Scientist: The target is the RWD domain of rat RWD domain-containing protein 3: QELSALAAIFCGPHEWEMLSCSETDGAVFRIHTTAEGLAGEDVPLELAFHLPAGYPSCLPGISVNSERLTRAQCVTVKEKLLGEARRLLSEPMVHELVLWTQQNLRHI

The starting design is a 72-residue minibinder: MSKEEKKEKKIIKLMAILAMMMSYIKKLREMIKESKRRGRSKKSIKRSEERLSRVLKRFSELMEELIEVINQ

Predicted complex (target, then binder):
């Protein structure tokens, strides 16, 4: 049900991309979004999530990619998102993680 | 599974989707308010407001679907 909600939330063109879904391996998907950078510029982001079968009682897998960020910046965003995810355990959290990224990218 | 059981499961699913969308909408509104208070760029605020409008439109469509299912 979280997946259906995410598809409804990220309903613009090319925002939502399901990659795989199974009961044993969980779900893998991408959310494409734009955040504001330090100088007010648009920073396109690809956030990939892996929700294993024990999610949300365990952490999601998170990958961050962008043509506008260095590899080190993407790793930093991933690490901060995992920190946020730890605080959100036990509840569906992906919508909050995406929003957090949108709000906070310029501080990274 | 009976027809009525499928209807009930669809109602429960739609309600769960709508509840999560409301959580996102609430937080997005809070983000926009904070962005305005902090003087973020007008372009960034407009982008967030356009996203809010799209999600609210989608929310209304799913709410109508829920009402239709209830009235079957």
């Amino acid at each position: 049900q979280e997946l259906s909600a995410l598809a409804a939330i990220f309903c613009g063109p090319h925002e939502w991309e399901m990659l795989s879904c199974s009961e044993t391996d969980g779900a893998v998907f991408r959310i494409h979004t734009t955040a504001e950078g330090l100088a007010g510029e648009d920073v396109p982001l690809e956030l990939a999530f892996h929700l294993p079968a024990g999610y949300p009682s365990c952490l999601p897998g998170i990958s961050v990619n962008s043509e506008r960020l260095t590899r080190a910046q993407c790793v930093t965003v991933k690490e901060k998102l995992l920190g946020e995810a730890r605080r959100l355990l036990s509840e569906p959290m992906v919508h909050e993680l995406v929003l957090w990224t949108q709000q906070n990218l310029r501080h990274i | 599974m009976s027809k009525e059981e499928k209807k009930e499961k669809k109602i429960i699913k739609l309600m769960a989707i709508l509840a999560m969308m409301m959580s996102y909408i609430k937080k997005l509104r809070e983000m926009i308010k904070e962005s305005k208070r902090r003087g973020r760029s007008k372009k960034s605020i407009k982008r967030s407001e356009e996203r809010l409008s799209r999600v609210l439109k989608r929310f209304s469509e799913l709410m109508e679907e829920l009402i239709e299912v209830i009235n079957q």

How does it sit?

Colleague: All structures and binding effects here come from a model, with nothing measured experimentally. On the binder's first helix, Met20, Met21 and Tyr24 cover a patch including target Ala5, Ala8, Ile9, Phe10, His95 and Leu99, while binder Lys27 pairs with target Glu96. The connecting loop lies by target Arg106, and the second helix forms salt bridges with target Glu15 and Asp42.

Scientist: What do the binder substitutions M21F and R58F do?

Colleague: They are predicted to impair binding severely. Both original residues touch target Ala8, and binder Met21 also meets target Ile9. The variant cannot be placed reliably, so crowding by the rigid rings is only a guess.

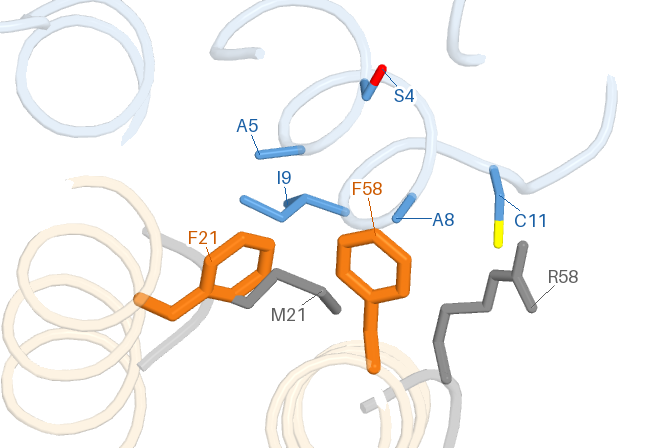
M21F and R58F near target Ala8 and Ile9, with old side chains gray, new ones orange and target residues blue. In every panel, a dashed line is a polar contact in that particular model; some don't hold up in repeat predictions, and the text doesn't count them.

Scientist: And Y24W, S41T and K43H?

Colleague: The ranking hardly moves, so the starting design stays. Binder Trp24 keeps target Ile9 and His95 but trades Phe10 and Leu99 for Ala5 and Leu6, suggesting that another aromatic can serve. At target Asp42, a hydrogen bond replaces the salt bridge.

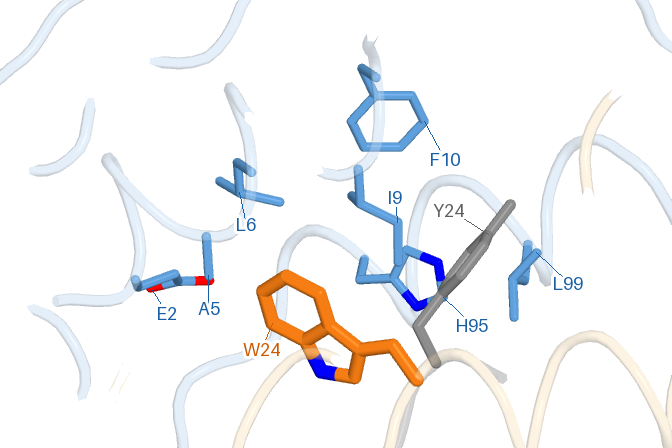
Y24W among target Ala5, Leu6, Ile9, Phe10, His95 and Leu99.

Scientist: What about M20G, S41H and R47H?

Colleague: That variant ranks lower. Glycine gives up methionine's packing against target Glu2, Ala5 and Pro92, and may loosen the helix. Binder His47 also loses the salt bridge to target Asp42, and the histidines' new hydrogen bonds apparently cannot compensate.

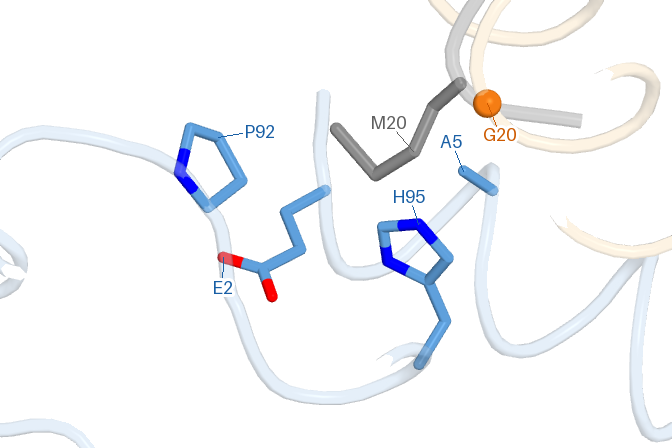
M20G beside target Glu2, Ala5, Pro92 and His95.

Scientist: How do M20Q, R40H and K43R fare?

Colleague: They are predicted to boost binding slightly, giving the best design so far. Binder Gln20 still lies against target Glu2 and Ala5, and its amide hydrogen-bonds to target His95. Binder His40 replaces a like-charge encounter with target Arg106 by a hydrogen bond, while binder Arg43 preserves the bridge to target Asp42. Either new bond could contribute.

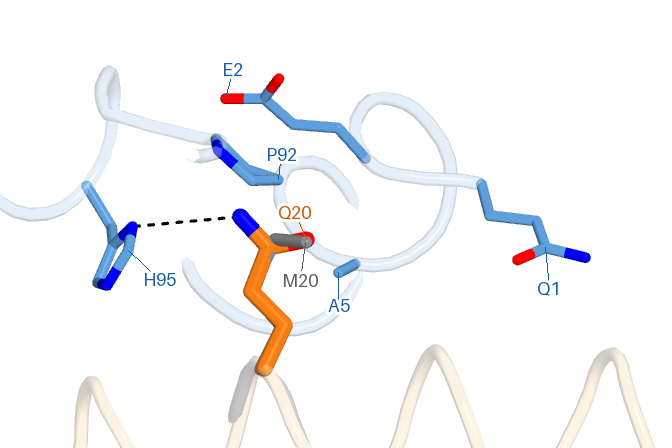
M20Q beside target Glu2, Ala5 and His95.

Scientist: Building on that, Q20R, R54L and R58W?

Colleague: The variant ranks far lower, with no trustworthy placement. It removes the glutamine bonded to target His95 and the arginine paired with target Glu15, and introduces a bulky ring where the binder meets target Ala8. Any of these might be responsible.

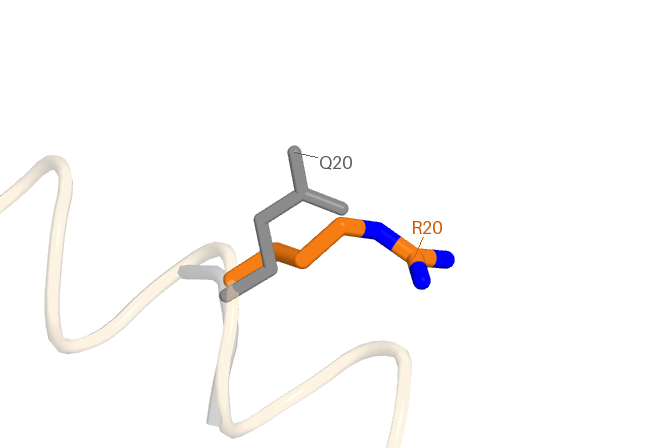
Q20R, with the old binder overlaid on the new pose and no target residue near enough to draw.

Scientist: What happens with K13L, Q20N and H40W?

Colleague: Predicted binding diminishes. Binder Asn20, one carbon shorter than glutamine, retains target Ala5 but no longer reaches Glu2 or His95. Binder Trp40 spreads over more surface yet loses the hydrogen bond to target Arg106. Reach and polar pairing may matter more than bulk here.

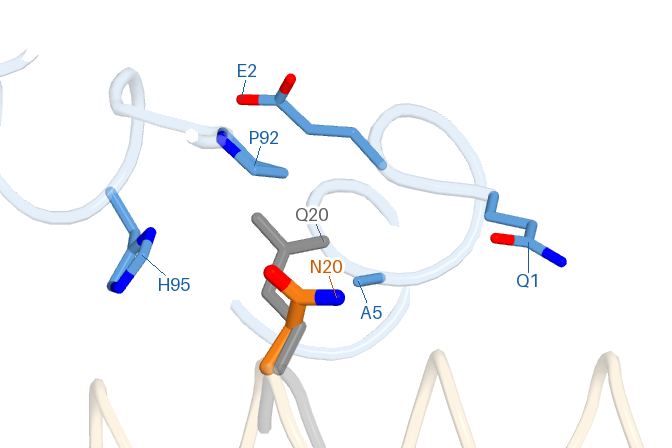
Q20N near target Glu2, Ala5 and His95.

Scientist: And K13E, R38E and R47N?

Colleague: This ranks higher and becomes the best design so far. The contacts explain little: all three new residues only graze the target, and a salt bridge to target Asp42 disappears, though binder Arg51 gains a hydrogen bond to target Thr33. Reducing positive charge near target Arg106 may help.

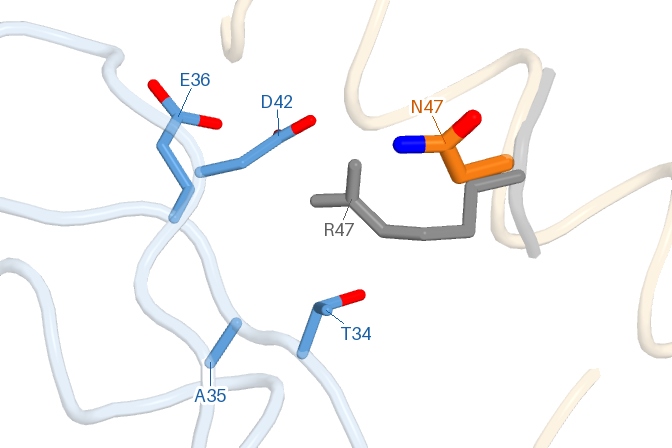
R47N near target Thr34, Glu36 and Asp42.

Scientist: What follows from M21R and S41R?

Colleague: A steep fall in predicted binding, and no dependable complex. Binder Met21 normally rests on target Ala8 and Ile9, a nonpolar surface that probably suits a charge poorly. Replacing binder Ser41, whose backbone bonds to target Glu36, could also disturb the loop.

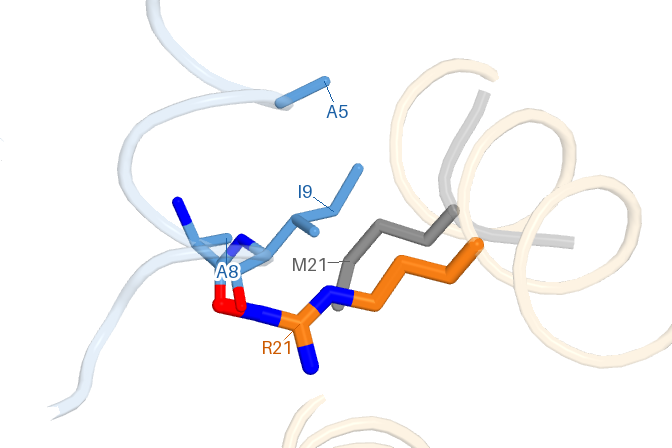
M21R beside target Ala5, Ala8 and Ile9.

Scientist: How about Q20M, Y24L and E34T?

Colleague: Together they rank far lower. Binder Leu24 holds target Ile9 and His95 but misses Phe10 and Leu99, and binder Ser23 loses its hydrogen bond to target His95. Since the starting design accommodates methionine at position 20, losing the aromatic ring is the likelier cause.

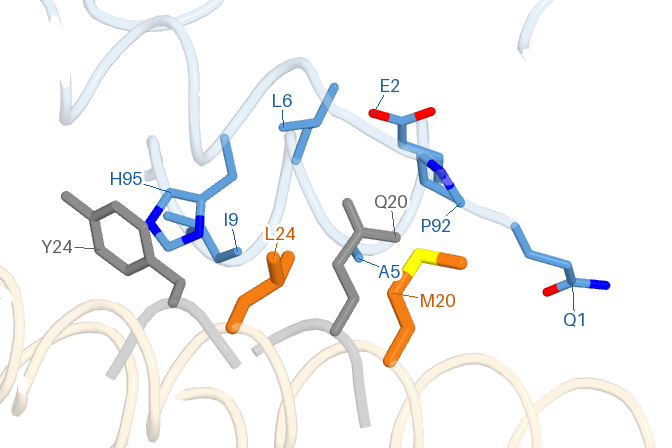
Q20M and Y24L near target Glu2, Ala5, Ile9 and His95.

Scientist: What do A16H and R43H change?

Colleague: Predicted binding stays about level, and neither is kept. Binder His16 gains a hydrogen bond to target Gln1, while binder His43 exchanges the salt bridge with target Asp42 for a hydrogen bond. The effects may cancel, or both may be small.

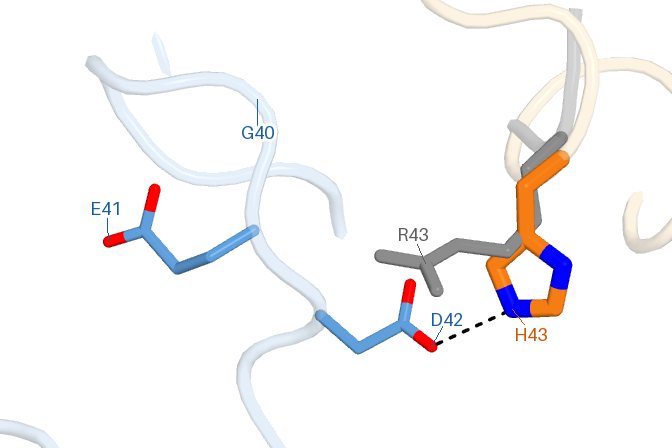
R43H near target Gly40, Glu41 and Asp42.

Scientist: And E13H, A16Q and M31I?

Colleague: The rank is essentially unchanged, so these are left behind. Binder Gln16 bonds to target Gln1, again without evident benefit. Binder Ile31 loses target Gln102 but keeps Leu99 and Gln103, so a branched hydrophobic residue seems tolerable there.

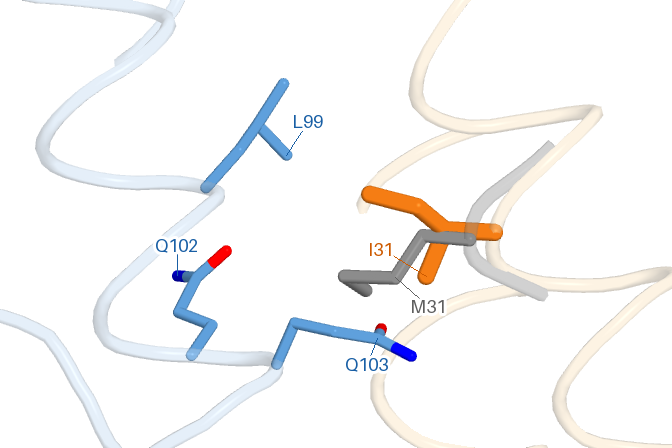
M31I beside target Leu99, Gln102 and Gln103.

Scientist: What about L28A, I45V and F59H?

Colleague: They are predicted to improve binding, and all carry forward. Binder Ala28 touches target Leu99 more lightly than leucine does, and positions 45 and 59 make no lasting target contact. Hydrogen bonds appear from binder Glu38 to target His107 and binder Ser41 to target Glu36, so the helices may settle differently, though the cause is unclear.

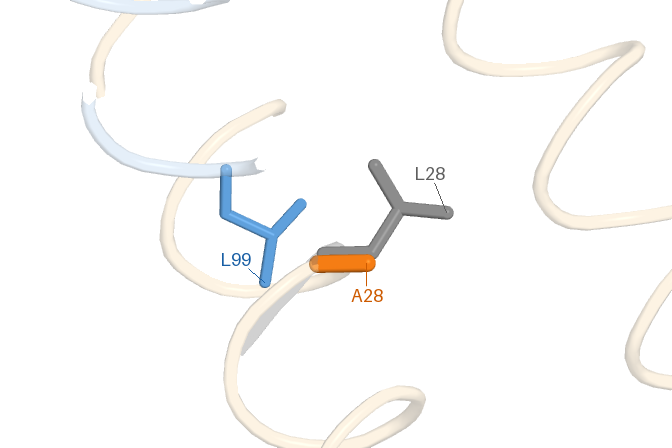
L28A beside target Leu99.

Scientist: From there, M21V, Y24L and K27Q?

Colleague: Binding is predicted to diminish sharply, and the binder's position becomes uncertain. The substitutions shorten both side chains covering target Ile9 and remove the charge paired with target Glu96, plausibly weakening the center of the interface.

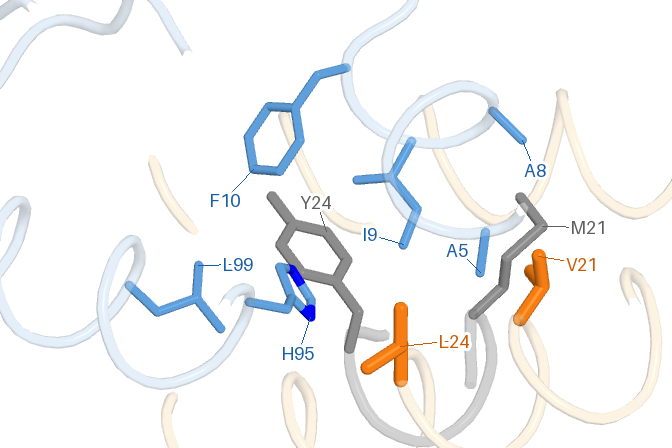
Y24L and M21V near target Ala8, Ile9, Phe10, His95 and Leu99.

Scientist: How does the variant with M21Y, M31L and H40Q rank?

Colleague: Much lower, with no reliable arrangement to inspect. Tyrosine may fit target Ala8 and Ile9 less readily than flexible methionine, but the binder residues meeting target Leu99 and Arg106 change too, so the blame cannot be assigned.

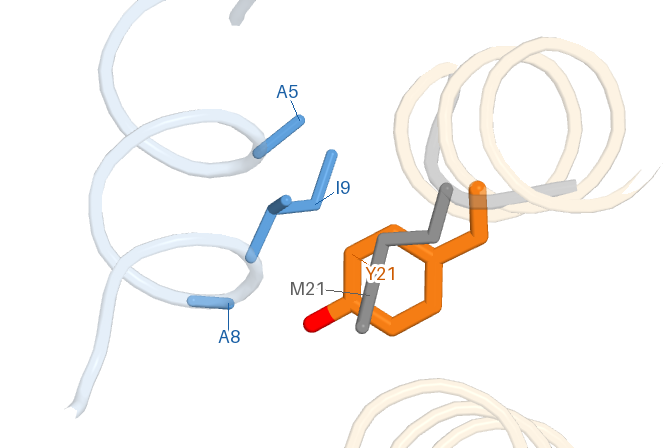
M21Y beside target Ala5, Ala8 and Ile9.

Scientist: And S35M with V55A?

Colleague: The pair is predicted to boost binding and joins the best design so far. Locally, contact recedes: binder Met35 loses serine's hydrogen bond to target Gln103, and binder Ala55 only brushes target Ile9. However, binder His40 gains hydrogen bonds to target Glu36 and the backbone of target Gln103, suggesting a better-seated loop.

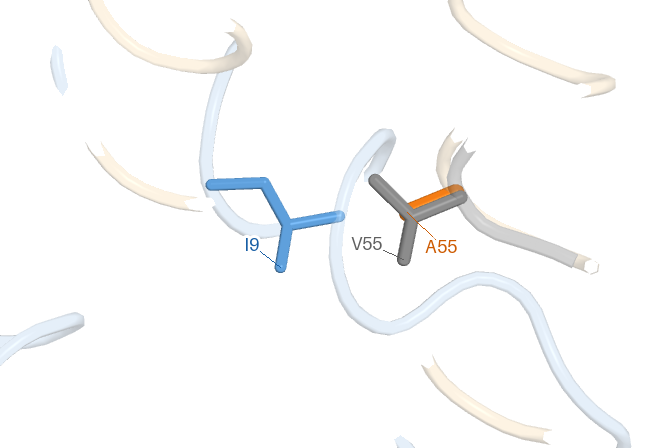
V55A beside target Ile9.

Scientist: What comes of E34D, K46R and A55V?

Colleague: They rank about equally with the best design so far, which stays. Binder Val55 regains contact with target Ile9 as binder Met21 loses it, and the other two substitutions remain peripheral. That hints that alanine at 55 is not essential to the preceding gain.

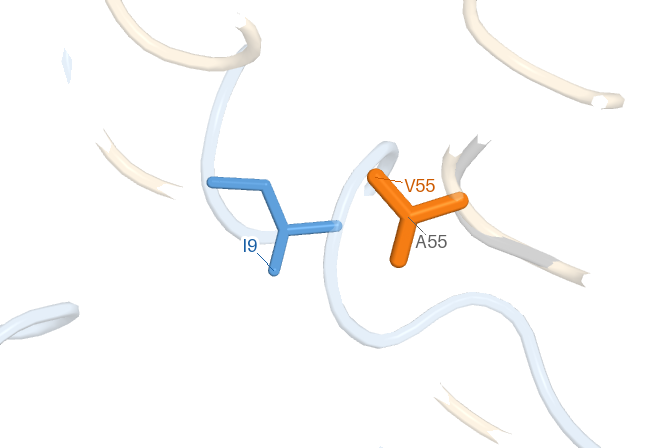
A55V beside target Ile9.

Scientist: What about A28L, H40R and S44A?

Colleague: These are predicted to impair binding. Binder Arg40 forms a salt bridge with target Glu36 but brings positive charge back beside target Arg106, and binder Glu38 loses its hydrogen bonds. Binder Leu28 and Ala44 keep their predecessors' partners, so repulsion is a plausible, unisolated cause.

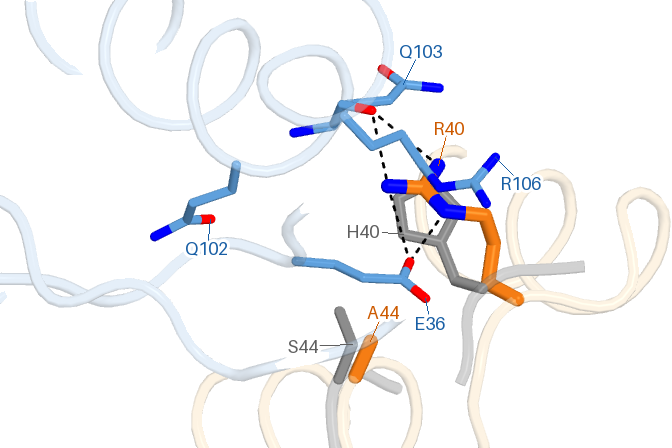
H40R and S44A near target Glu36, Gln103 and Arg106.

Scientist: And Y24T with H40D?

Colleague: The ranking drops a long way, and no credible pose emerges. Threonine is probably too small to span target Ile9, Phe10, His95 and Leu99 as tyrosine does. Binder Asp40 might suit target Arg106 but could repel target Glu36.

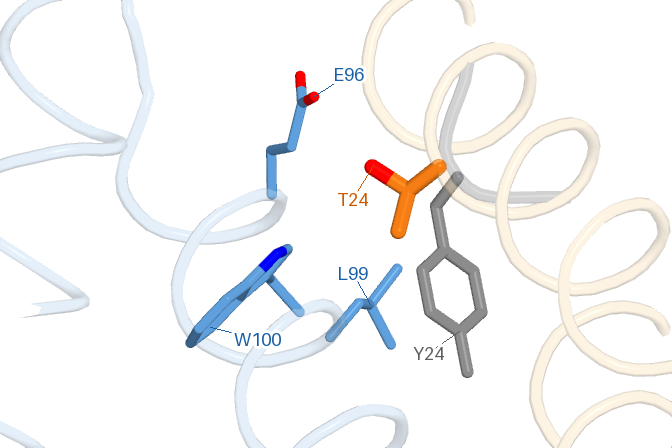
Y24T with target Glu96, Leu99 and Trp100, the old binder overlaid on the new pose.

Scientist: What do E38R, H40R and N47A do?

Colleague: They are predicted to diminish binding greatly. Both arginines find acidic partners, but binder Arg38 sits near the like-charged target Arg106, and both positions lose their hydrogen bonds to target Gln103. Binder Met31 also leaves target Leu99. The new salt bridges may pull this region out of place.

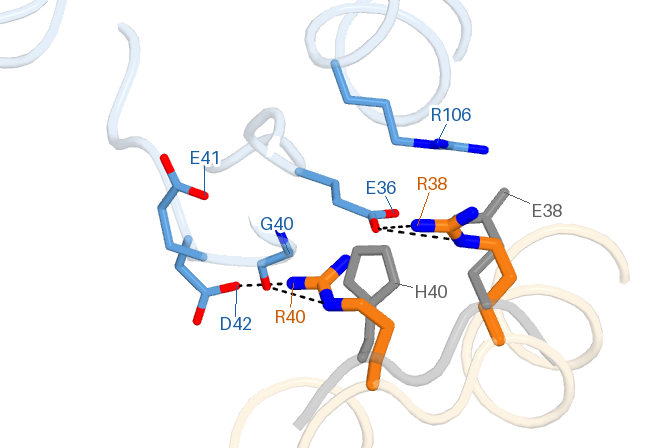
H40R and E38R with target Glu36, Asp42 and Arg106, the old binder overlaid on the new pose.

Scientist: Which design is best overall?

Colleague: The one carrying K13E, M20Q, L28A, S35M, R38E, R40H, K43R, I45V, R47N, V55A and F59H. It ranks far higher than the start, with a confidently predicted interface.

Its sequence is: MSKEEKKEKKIIELMAILAQMMSYIKKAREMIKEMKREGHSKRSVKNSEERLSRALKRHSELMEELIEVINQ

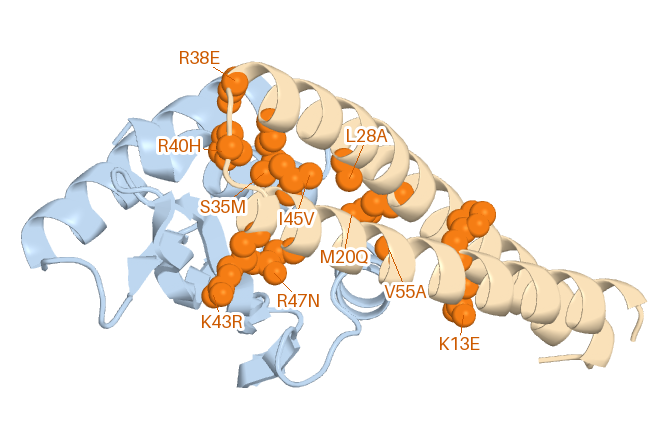
The final complex, with the target pale blue, the binder pale orange and side chains differing from the start as orange spheres.

Scientist: So what does this target want from a binder?

Colleague: The predictions favor a hydrophobic center, with flexible binder Met21 against target Ala8 and Ile9, and a large aromatic at binder position 24 over target Ile9 and His95. Beside it, they favor the reach of glutamine or methionine at 20 and a hydrophobic residue at 31 against target Leu99. Binder Ser23 bonds to target His95, while binder Lys27, Arg43 and Arg54 pair with target Glu96, Asp42 and Glu15, respectively. Around the loop, binder Glu38 and His40 supply hydrogen bonds to the mixed-charge surface of target Glu36, Gln103 and Arg106.

The predictions disfavor replacing binder Met21, shrinking 24, putting glycine or asparagine at 20, and restoring arginine at 38 or 40. Because every variant combines substitutions, these preferences remain inferences.